The target was a DUF4440 domain-containing protein from Alphaproteobacteria.

Target sequence: MTTKREILDLERKFWTTMAGGEHQQSAGLLTSKAAMTGPMGTHTFSPSEYIKMSEGSSFSIENWAMSEEDVFFPTPDSAVCIYRVKQSVKNGGKTEKMDTMDTSVWVRDGDGWKCALHTEMPNQTH

Starting minibinder sequence: MKKKGDLLFYAYDKDGKEIEVYVSNDKKELRKIIKKVLSGELAPATPEFWFALQMQSLILLQQ

Modelled complex:
Amino acid sequence: MTTKREILDLERKFWTTMAGGEHQQSAGLLTSKAAMTGPMGTHTFSPSEYIKMSEGSSFSIENWAMSEEDVFFPTPDSAVCIYRVKQSVKNGGKTEKMDTMDTSVWVRDGDGWKCALHTEMPNQTH
Amino acid sequence: MKKKGDLLFYAYDKDGKEIEVYVSNDKKELRKIIKKVLSGELAPATPEFWFALQMQSLILLQQ
């Protein structure tokens, strides 16, 4: 039986490998067709397209911290992971900060799990 | 107009023609590009452009 902690560990692994520039490892956590949704809408990609996007990106994550985490299983083969994340990213010599509410959908793939969808919404703060 | 430090991306205009889009760190210019994409005046032609715009939009919305 997969626990909430196991899904959170996978989500943190994605952030760790993404922040570390280990784009092959991050891509290995994705379904064959994955999606990202944000303020510009939804875009789908393969793991190889993810690697190209990441290698071509001018952004690098300097720090990240999750909070307000929860995980639930709508079916035995699907997990919804929700959390707040604060991150500092470097872009062209400038550090930018982001504070978002994120959701990931993980689906069972054999003995493990793969991420099919990730969404980010900006937090409206004071 | 191209400036030093700009990143080159590809998009489709409203007529479906592929065009070059130069993206700078200038927030006013970034907001203009974002508005054109959201209105349908521009459609990013590559996943790299979509990803760049997602990141920039999240940064701008935190202001």

All structures and effects on binding were computed, and none was tested experimentally.

## Mutant 1: S57A

S57A removed the hydroxyl of Ser57, a residue in binder helix 2 that lay against Pro39 and Met40 of a target loop. The substitution was predicted to be roughly neutral for affinity and was not retained. Ala57 touched the same residues, suggesting that this nonpolar patch had little use for the hydroxyl. Nearby, binder Trp50 traded target Met40 for Met36, which binder Gln54 no longer reached.

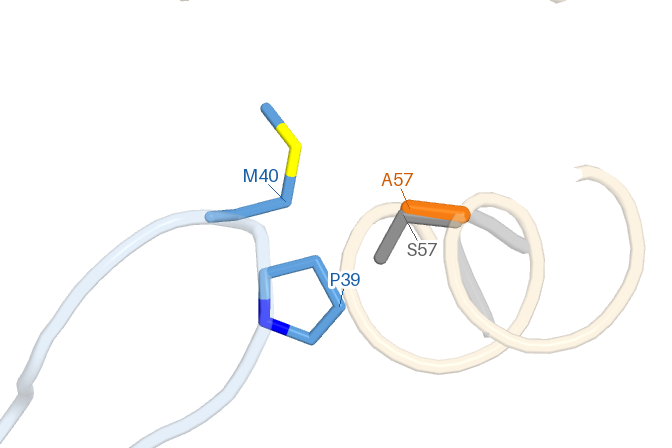
S57A beside target Pro39 and Met40, with the old side chain in gray, the new one in orange and target residues in blue. Only one of the repeated predictions is pictured each time, with dashes for its possible hydrogen bonds; some don't hold up in repeat predictions, and the text doesn't count them.

## Mutant 2: A52R+L53I+Q62R

A52R+L53I+Q62R altered binder helix 2, where Ala52 grazed target Phe59 and Leu53 contacted target Met40. Gln62 lay along target Met98 and Asp99, hydrogen bonding to the Asp99 backbone. The combination rendered the binder less potent in the prediction, and the parent sequence was kept. No reliable binding pose emerged, so the loss could not be traced to a particular contact or mutation.

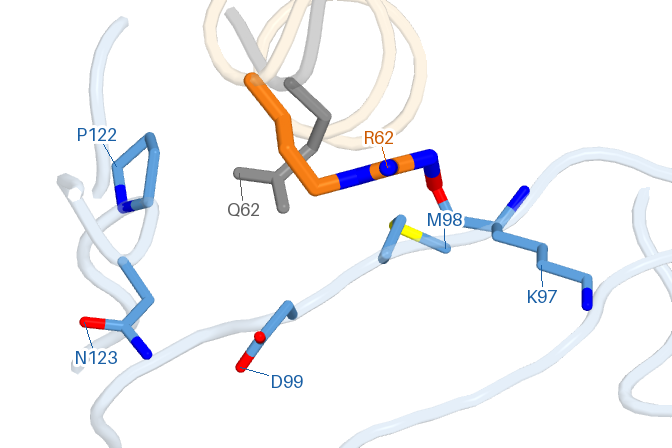
The Q62R mutation with target Lys97, Met98, Asp99, Pro122 and Asn123.

## Mutant 3: L53I

L53I alone replaced the binder leucine resting on target Met40 with its isomer. In comparison to the parent sequence, the mutant showed a predicted loss of affinity and was discarded. Ile53 still touched Met40, so the contacts did not explain the result. Isoleucine branches closer to the backbone and may have fitted less well at this point in the helix.

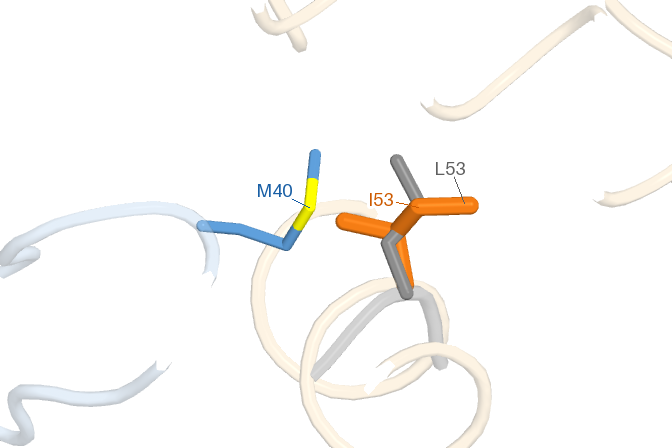
L53I beside target Met40.

## Mutant 4: P47D+A52Y+Q62N

P47D+A52Y+Q62N spanned binder helix 2. Pro47 sat against target His43 and Met53, Ala52 only just reached target Phe59, and Gln62 contacted target Met98 and Asp99, with a hydrogen bond to the Asp99 backbone. Together, the mutations raised predicted affinity, and this mutant became the parent sequence.

Asp47 kept proline's contacts and added a hydrogen bond to His43, although it lay close to the like charge of target Glu49. Tyr52 made fuller contact with Phe59, and the shorter Asn62 preserved glutamine's interactions. The added hydrogen bond and aromatic contact were plausible sources of the gain, but no mutation could be credited individually.

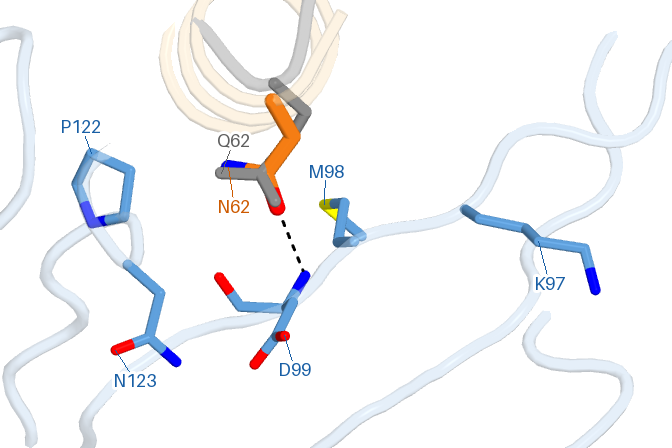
The Q62N mutation with target Lys97, Met98, Asp99, Pro122 and Asn123.

## Mutant 5: I34L

I34L changed a residue in binder helix 1 that touched target Met40. Introducing it lowered the modeled affinity, and the parent sequence was unchanged. Leu34 maintained the contact, leaving no evident cause. The shape of isoleucine may have suited either Met40 or the binder's own core better.

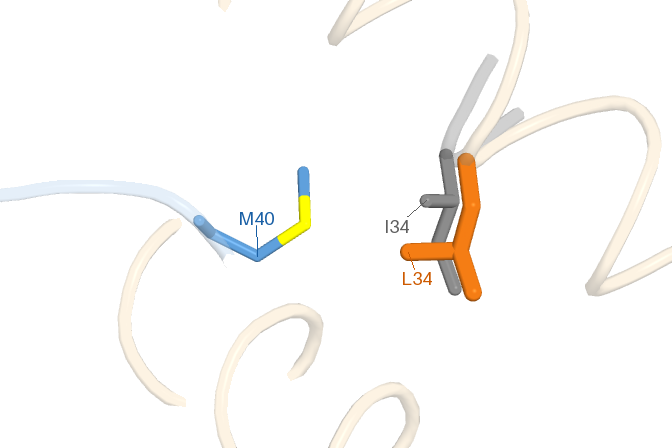
I34L beside target Met40.

## Mutant 6: N25T+E48G+N62K

N25T+E48G+N62K affected a binder loop and helix 2. Asn25 brushed target Asn91, Glu48 lay against target Met53, and Asn62 contacted target Met98 and Asp99 while hydrogen bonding to the Asp99 backbone. The substitutions reduced predicted affinity and were dropped.

Thr25 made no consistent target contact, and Gly48 scarcely reached Met53. Lys62 shifted to target Lys97 and Met98, bonding to the Lys97 backbone instead. Binder Gln54 also lost its side-on contact with target Met40 and its hydrogen bond to the Gly41 backbone. Any of these changes, or glycine's tendency to loosen helices, could have contributed.

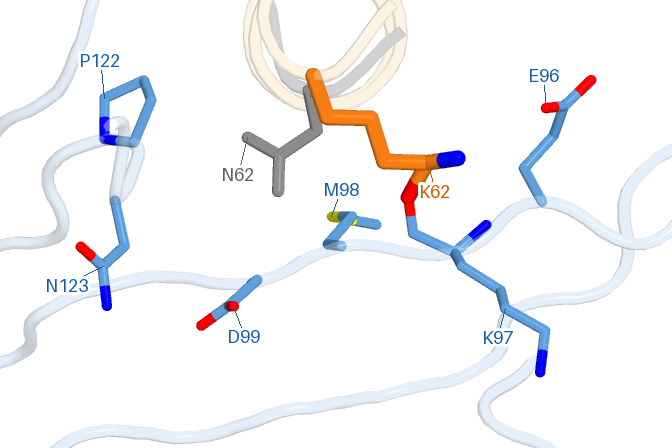
The N62K mutation with target Glu96 to Asp99, Pro122 and Asn123.

## Mutant 7: N25D+E48N+S57P

N25D+E48N+S57P replaced binder Asn25, at the edge of target Asn91; Glu48, against target Met53; and Ser57, against target Pro39 and Met40. The combination was predicted to render the binder far less potent than the parent sequence and was rejected. The complex could not be modeled with confidence. Pro57 was a likely cause, since proline lacks the backbone NH needed within a helix, but its effect was not isolated.

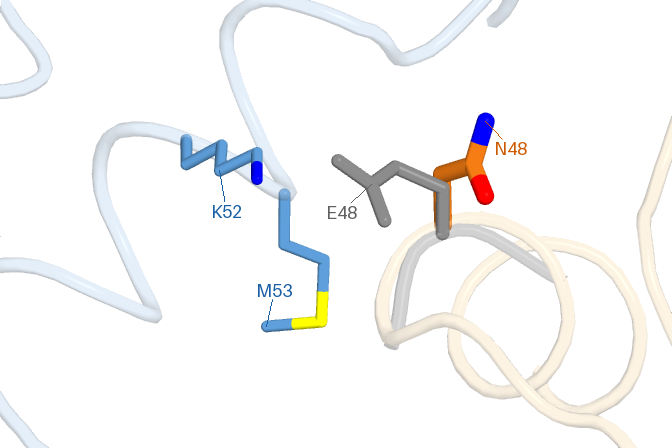
The E48N mutation near target Lys52 and Met53, with the mutant laid onto the parent sequence's pose.

## Mutant 8: L58W

L58W enlarged Leu58 of binder helix 2, which nestled among target Pro39, Met98, Glu120 and Pro122. Compared with the parent sequence, the mutant showed a loss of computed affinity and was not kept.

Trp58 reached target Met36 and Gly38 but lost Pro122. Binder Gln56 gained a hydrogen bond to target Asn91, and binder Ile59 also met that residue, while binder Asn62 no longer lay against target Asp99. The bulky ring probably overfilled the site and shifted the helix, at a cost the new contacts did not offset.

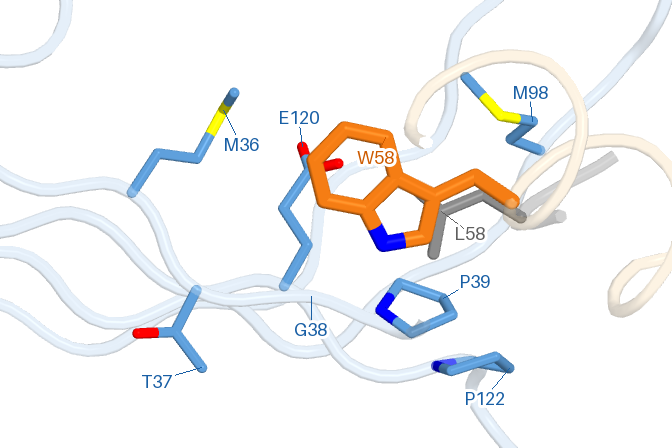
L58W among target Met36 to Pro39, Met98, Glu120 and Pro122.

## Mutant 9: N25M+Y52Q+I59K

N25M+Y52Q+I59K changed binder Asn25, which skimmed target Asn91, and two residues in helix 2. Tyr52 rested on target Phe59, and Ile59 contacted target Phe59, Glu96 and Met98. These mutations sharply lowered predicted affinity, so the parent sequence stood. No dependable pose was obtained. Placing polar or charged side chains around target Phe59 may have removed hydrophobic contact, although the individual effects remained unresolved.

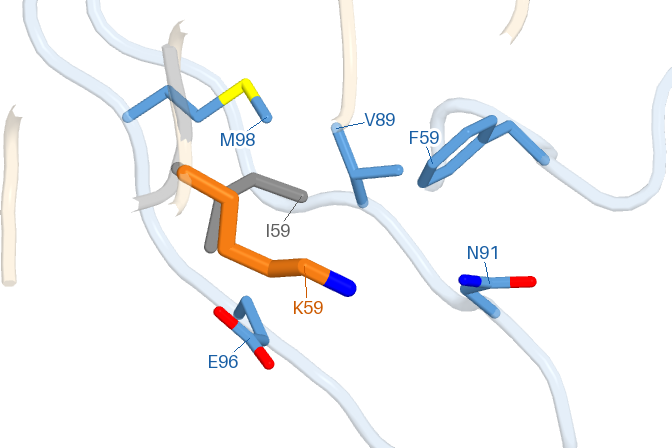
The I59K mutation with target Phe59, Val89, Asn91, Glu96 and Met98.

## Mutant 10: L53E

L53E placed a negative charge where binder Leu53 met target Met40. Introducing it greatly lowered predicted affinity, and it was discarded. The modeled binding mode became uncertain. A carboxylate beside methionine would give up water without gaining a polar partner. Taken with L53I, the result suggested that both nonpolar character and shape mattered here.

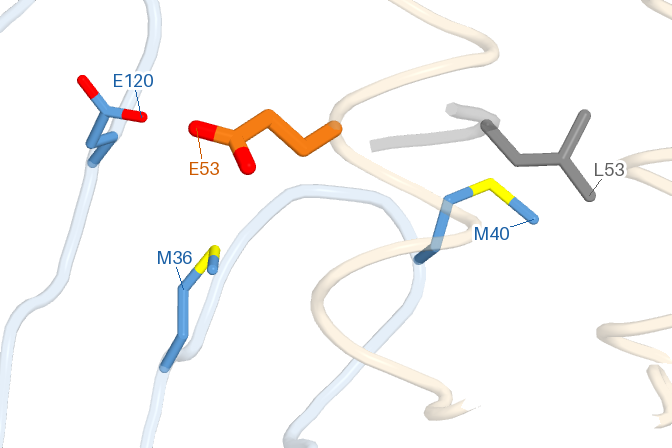
L53E near target Met36, Met40 and Glu120, with the mutant laid onto the parent sequence's pose.

## Mutant 11: Q54N

Q54N shortened Gln54 of binder helix 2, which touched target Gly38 and Met40 and hydrogen bonded to the backbone of Met40 and Gly41. The substitution enhanced predicted affinity and was carried into the parent sequence.

Asn54 kept the Gly38 and Met40 contacts and the bond to Met40, but not the bond to Gly41. The gain therefore did not reflect added contacts. The shorter, less flexible amide may have let the helix sit more comfortably against the target loop.

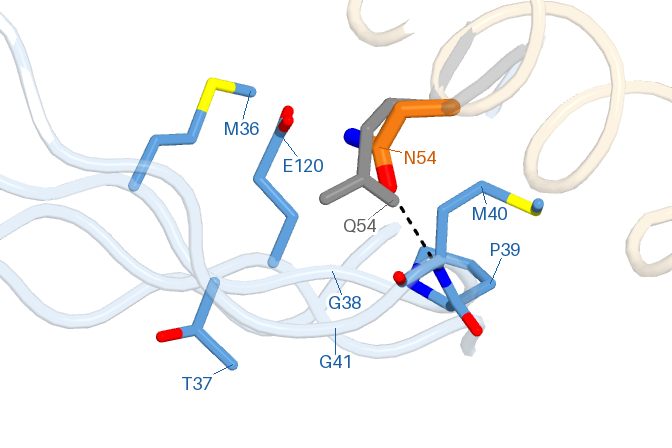
Q54N beside target Met36 to Gly41 and Glu120.

## Mutant 12: L53P

L53P put proline in place of the leucine in binder helix 2 that contacted target Met40. It was expected to render the binder much less potent than the parent sequence and was not adopted. The model gave no trustworthy pose. Proline probably distorted the main binding helix while also removing leucine's reach toward Met40.

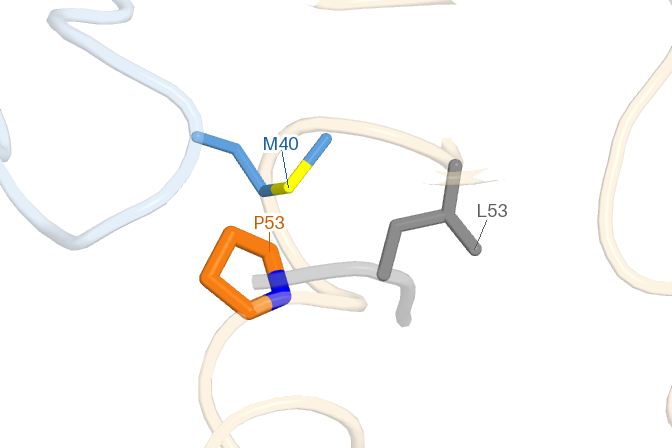
L53P near target Met40, with the mutant laid onto the parent sequence's pose.

## Mutant 13: M55R

M55R replaced Met55 of binder helix 2, which lay against target Phe59 and Met98. In comparison to the parent sequence, the mutant showed little change in predicted affinity and was not carried forward.

Arg55 kept Phe59, lost Met98 and formed a hydrogen bond to target Gln87. Binder Trp50 gained contact with target Gly41 and Thr42. Arginine's long aliphatic stem may have partly stood in for methionine, with the new interactions balancing the lost one.

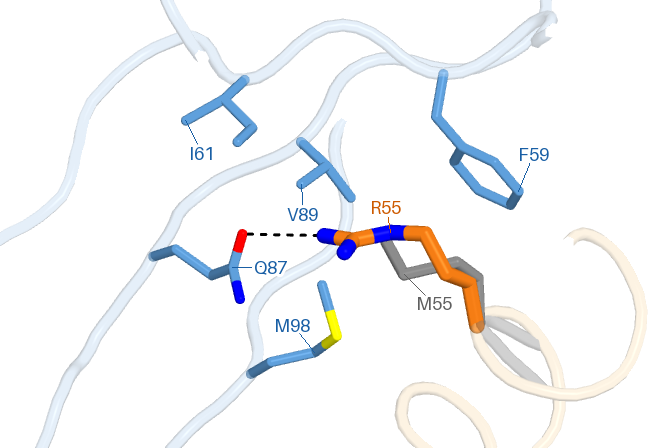
M55R with target Phe59, Ile61, Gln87, Val89 and Met98.

## Mutant 14: D47P+Y52F+N54Q

D47P+Y52F+N54Q restored two starting residues and removed the hydroxyl of binder Tyr52, which contacted target Phe59. Binder Asp47 had touched target His43 and Met53, hydrogen bonding to His43. Binder Asn54 had touched target Gly38 and Met40, bonding to the Met40 backbone. The combination lowered predicted affinity substantially and was rejected.

Pro47 retained Met53 but lost His43 entirely, while Phe52 still met Phe59. Gln54 reached target Met36 and regained the bond to the Gly41 backbone. Reversing the favorable Q54N mutation probably contributed, as might the loss of His43, but the role of the tyrosine hydroxyl could not be separated.

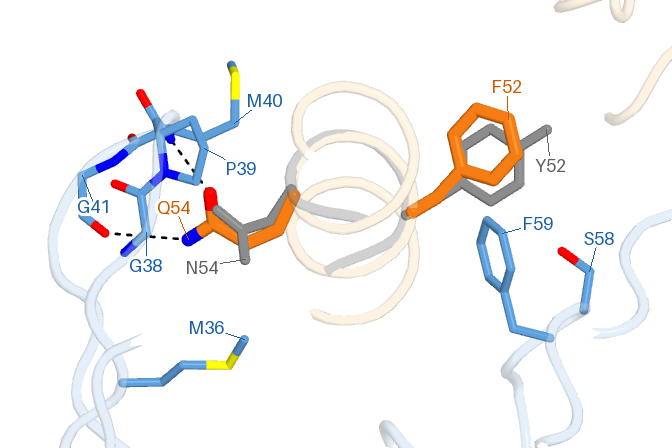
The N54Q and Y52F mutations with target Met36, Gly38 to Gly41, Ser58 and Phe59.

## Mutant 15: L58I

L58I changed the branching of binder Leu58, which sat among target Pro39, Met98, Glu120 and Pro122. Introducing it raised the modeled affinity, and the mutant became the parent sequence.

Ile58 touched the same residues. Elsewhere, binder Tyr52 gained a hydrogen bond to target Asn91, and binder Asn62 lost contact with target Met98. Together with L58W, this suggested a site suited to a medium-sized aliphatic residue, whose exact shape may have adjusted the seating of the helix.

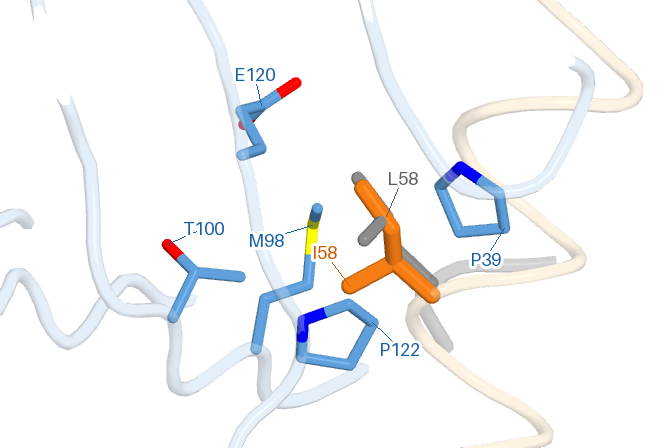
L58I among target Pro39, Met98, Thr100, Glu120 and Pro122.

## Mutant 16: D47R

D47R reversed the charge of binder Asp47, which hydrogen bonded to target His43, touched target Met53 and lay near target Glu49. The substitution reduced predicted affinity and was dropped.

Arg47 formed a salt bridge with Glu49, bonded to the backbone of target Thr44 and kept Met53. However, it lost His43, and the bond between binder Tyr52 and target Asn91 disappeared. Engaging His43 appeared to matter more than matching the charge of Glu49. Aspartate also generally suits the start of a helix better than arginine does.

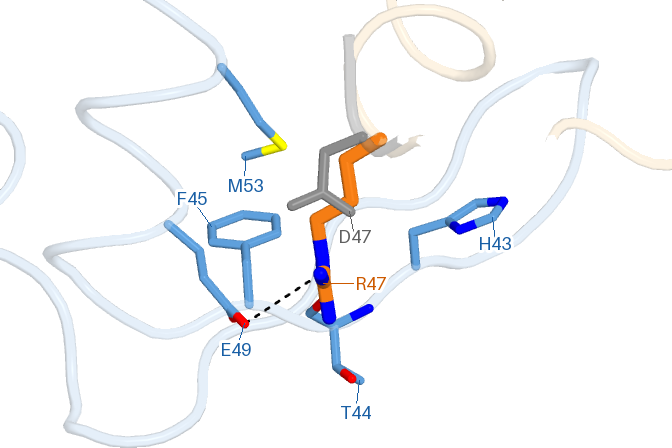
D47R with target His43, Thr44, Phe45, Glu49 and Met53.

## Mutant 17: I34L

I34L, at the contact between binder helix 1 and target Met40, was tested again in the updated parent sequence. It was predicted to render the binder less potent and was not retained. Leu34 still touched Met40, and binder Met55 gained target Val89, but binder Tyr52 lost its hydrogen bond to target Asn91. The loss in both backgrounds supported a preference for isoleucine, though the local contacts did not explain it.

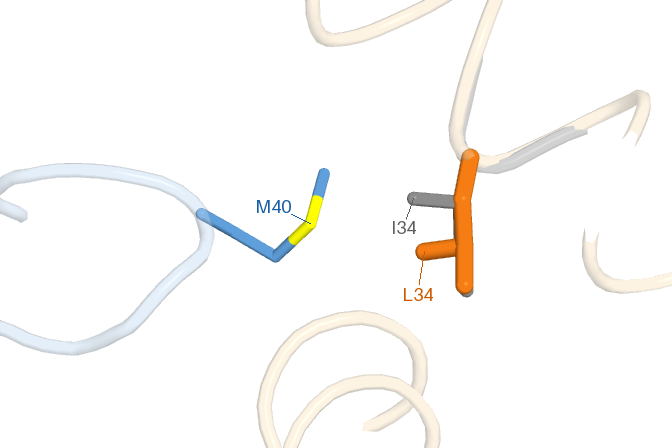
I34L beside target Met40 in the updated parent sequence.

## Mutant 18: N62R

N62R replaced Asn62, near the end of binder helix 2, which by then touched target Asp99 and hydrogen bonded to the backbone of Asp99 and Asn123. Relative to the parent sequence, the mutant showed a predicted loss of affinity and was discarded.

Arg62 still touched Asp99 but formed neither the backbone bonds nor a salt bridge. The bond from binder Tyr52 to target Asn91 was also lost. An amide seemed better suited to this exposed backbone than a long basic side chain, consistent with the earlier combinations containing Arg62 or Lys62.

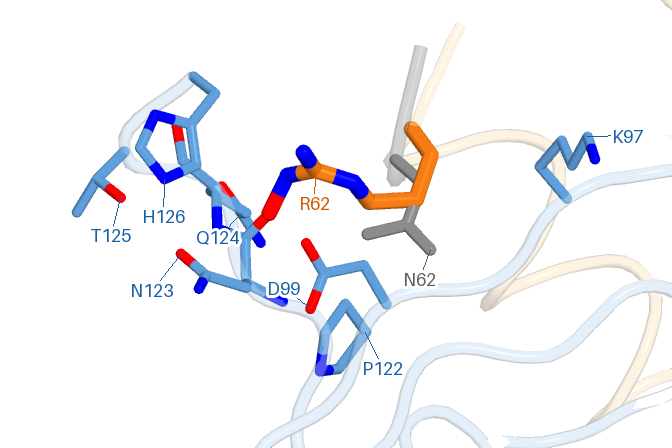
N62R with target Lys97, Asp99 and Pro122 to His126.

## Mutant 19: L7M

L7M altered Leu7 in the binder's first strand, which made only marginal contact with target Ser58. It left predicted affinity essentially unchanged, and the parent sequence was kept. Met7 lay more fully against Ser58, but a peripheral contact with a small polar residue probably offered little hydrophobic benefit.

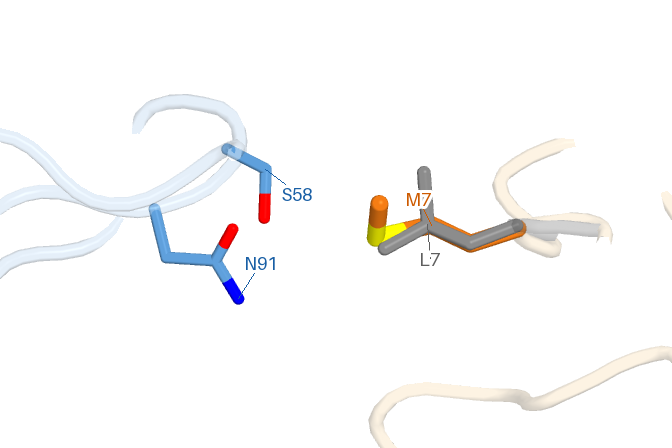
L7M near target Ser58 and Asn91.

## Final design and target preferences

The best design carried P47D+A52Y+Q54N+L58I+Q62N. Its predicted binding was far better than that of the starting sequence, and its interface was modeled with confidence.

Final sequence: MKKKGDLLFYAYDKDGKEIEVYVSNDKKELRKIIKKVLSGELAPATDEFWFYLNMQSIILLNQ

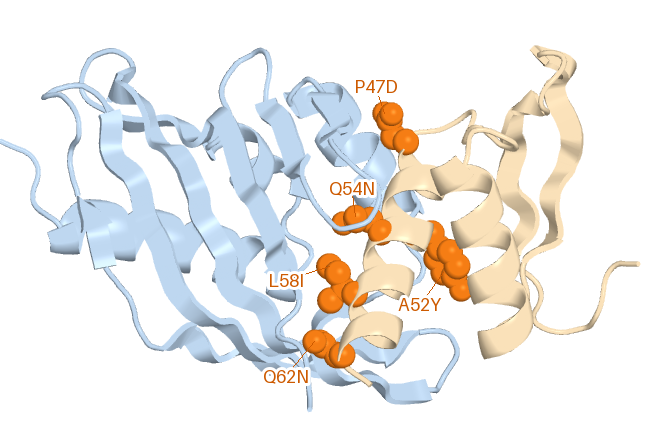
The final complex, with the target in pale blue, the binder in pale orange and side chains that differ from the start as orange spheres.

The predictions favored an intact helix 2 laid across a methionine-rich target surface. Target Met40 was contacted by binder Ile34, Val37, Leu38, Trp50 and Leu53, and shape mattered there: isoleucine was preferred at 34 and leucine at 53. Serine or alanine served at binder position 57. Position 58 favored isoleucine against target Pro39, Met98, Glu120 and Pro122. Binder Tyr52, Met55 and Ile59 covered target Phe59, with arginine tolerated at 55. Binder Phe51 and Leu61 supplied further nonpolar contact but were never varied.

At the polar sites, the predictions favored short side chains: binder Asn54 for the backbone of target Met40, Asn62 for the backbone of target Asp99 and Asn123, and Asp47 for target His43. Asp47, Tyr52 and Asn62 entered together, so their separate benefits over the starting residues remained uncertain.

The predictions disfavored proline within helix 2, a negative charge at binder position 53, tryptophan at 58, and arginine at 47 or 62, even with an acidic target residue nearby. Overall, they favored side chains that fitted closely over those that merely reached more of the target.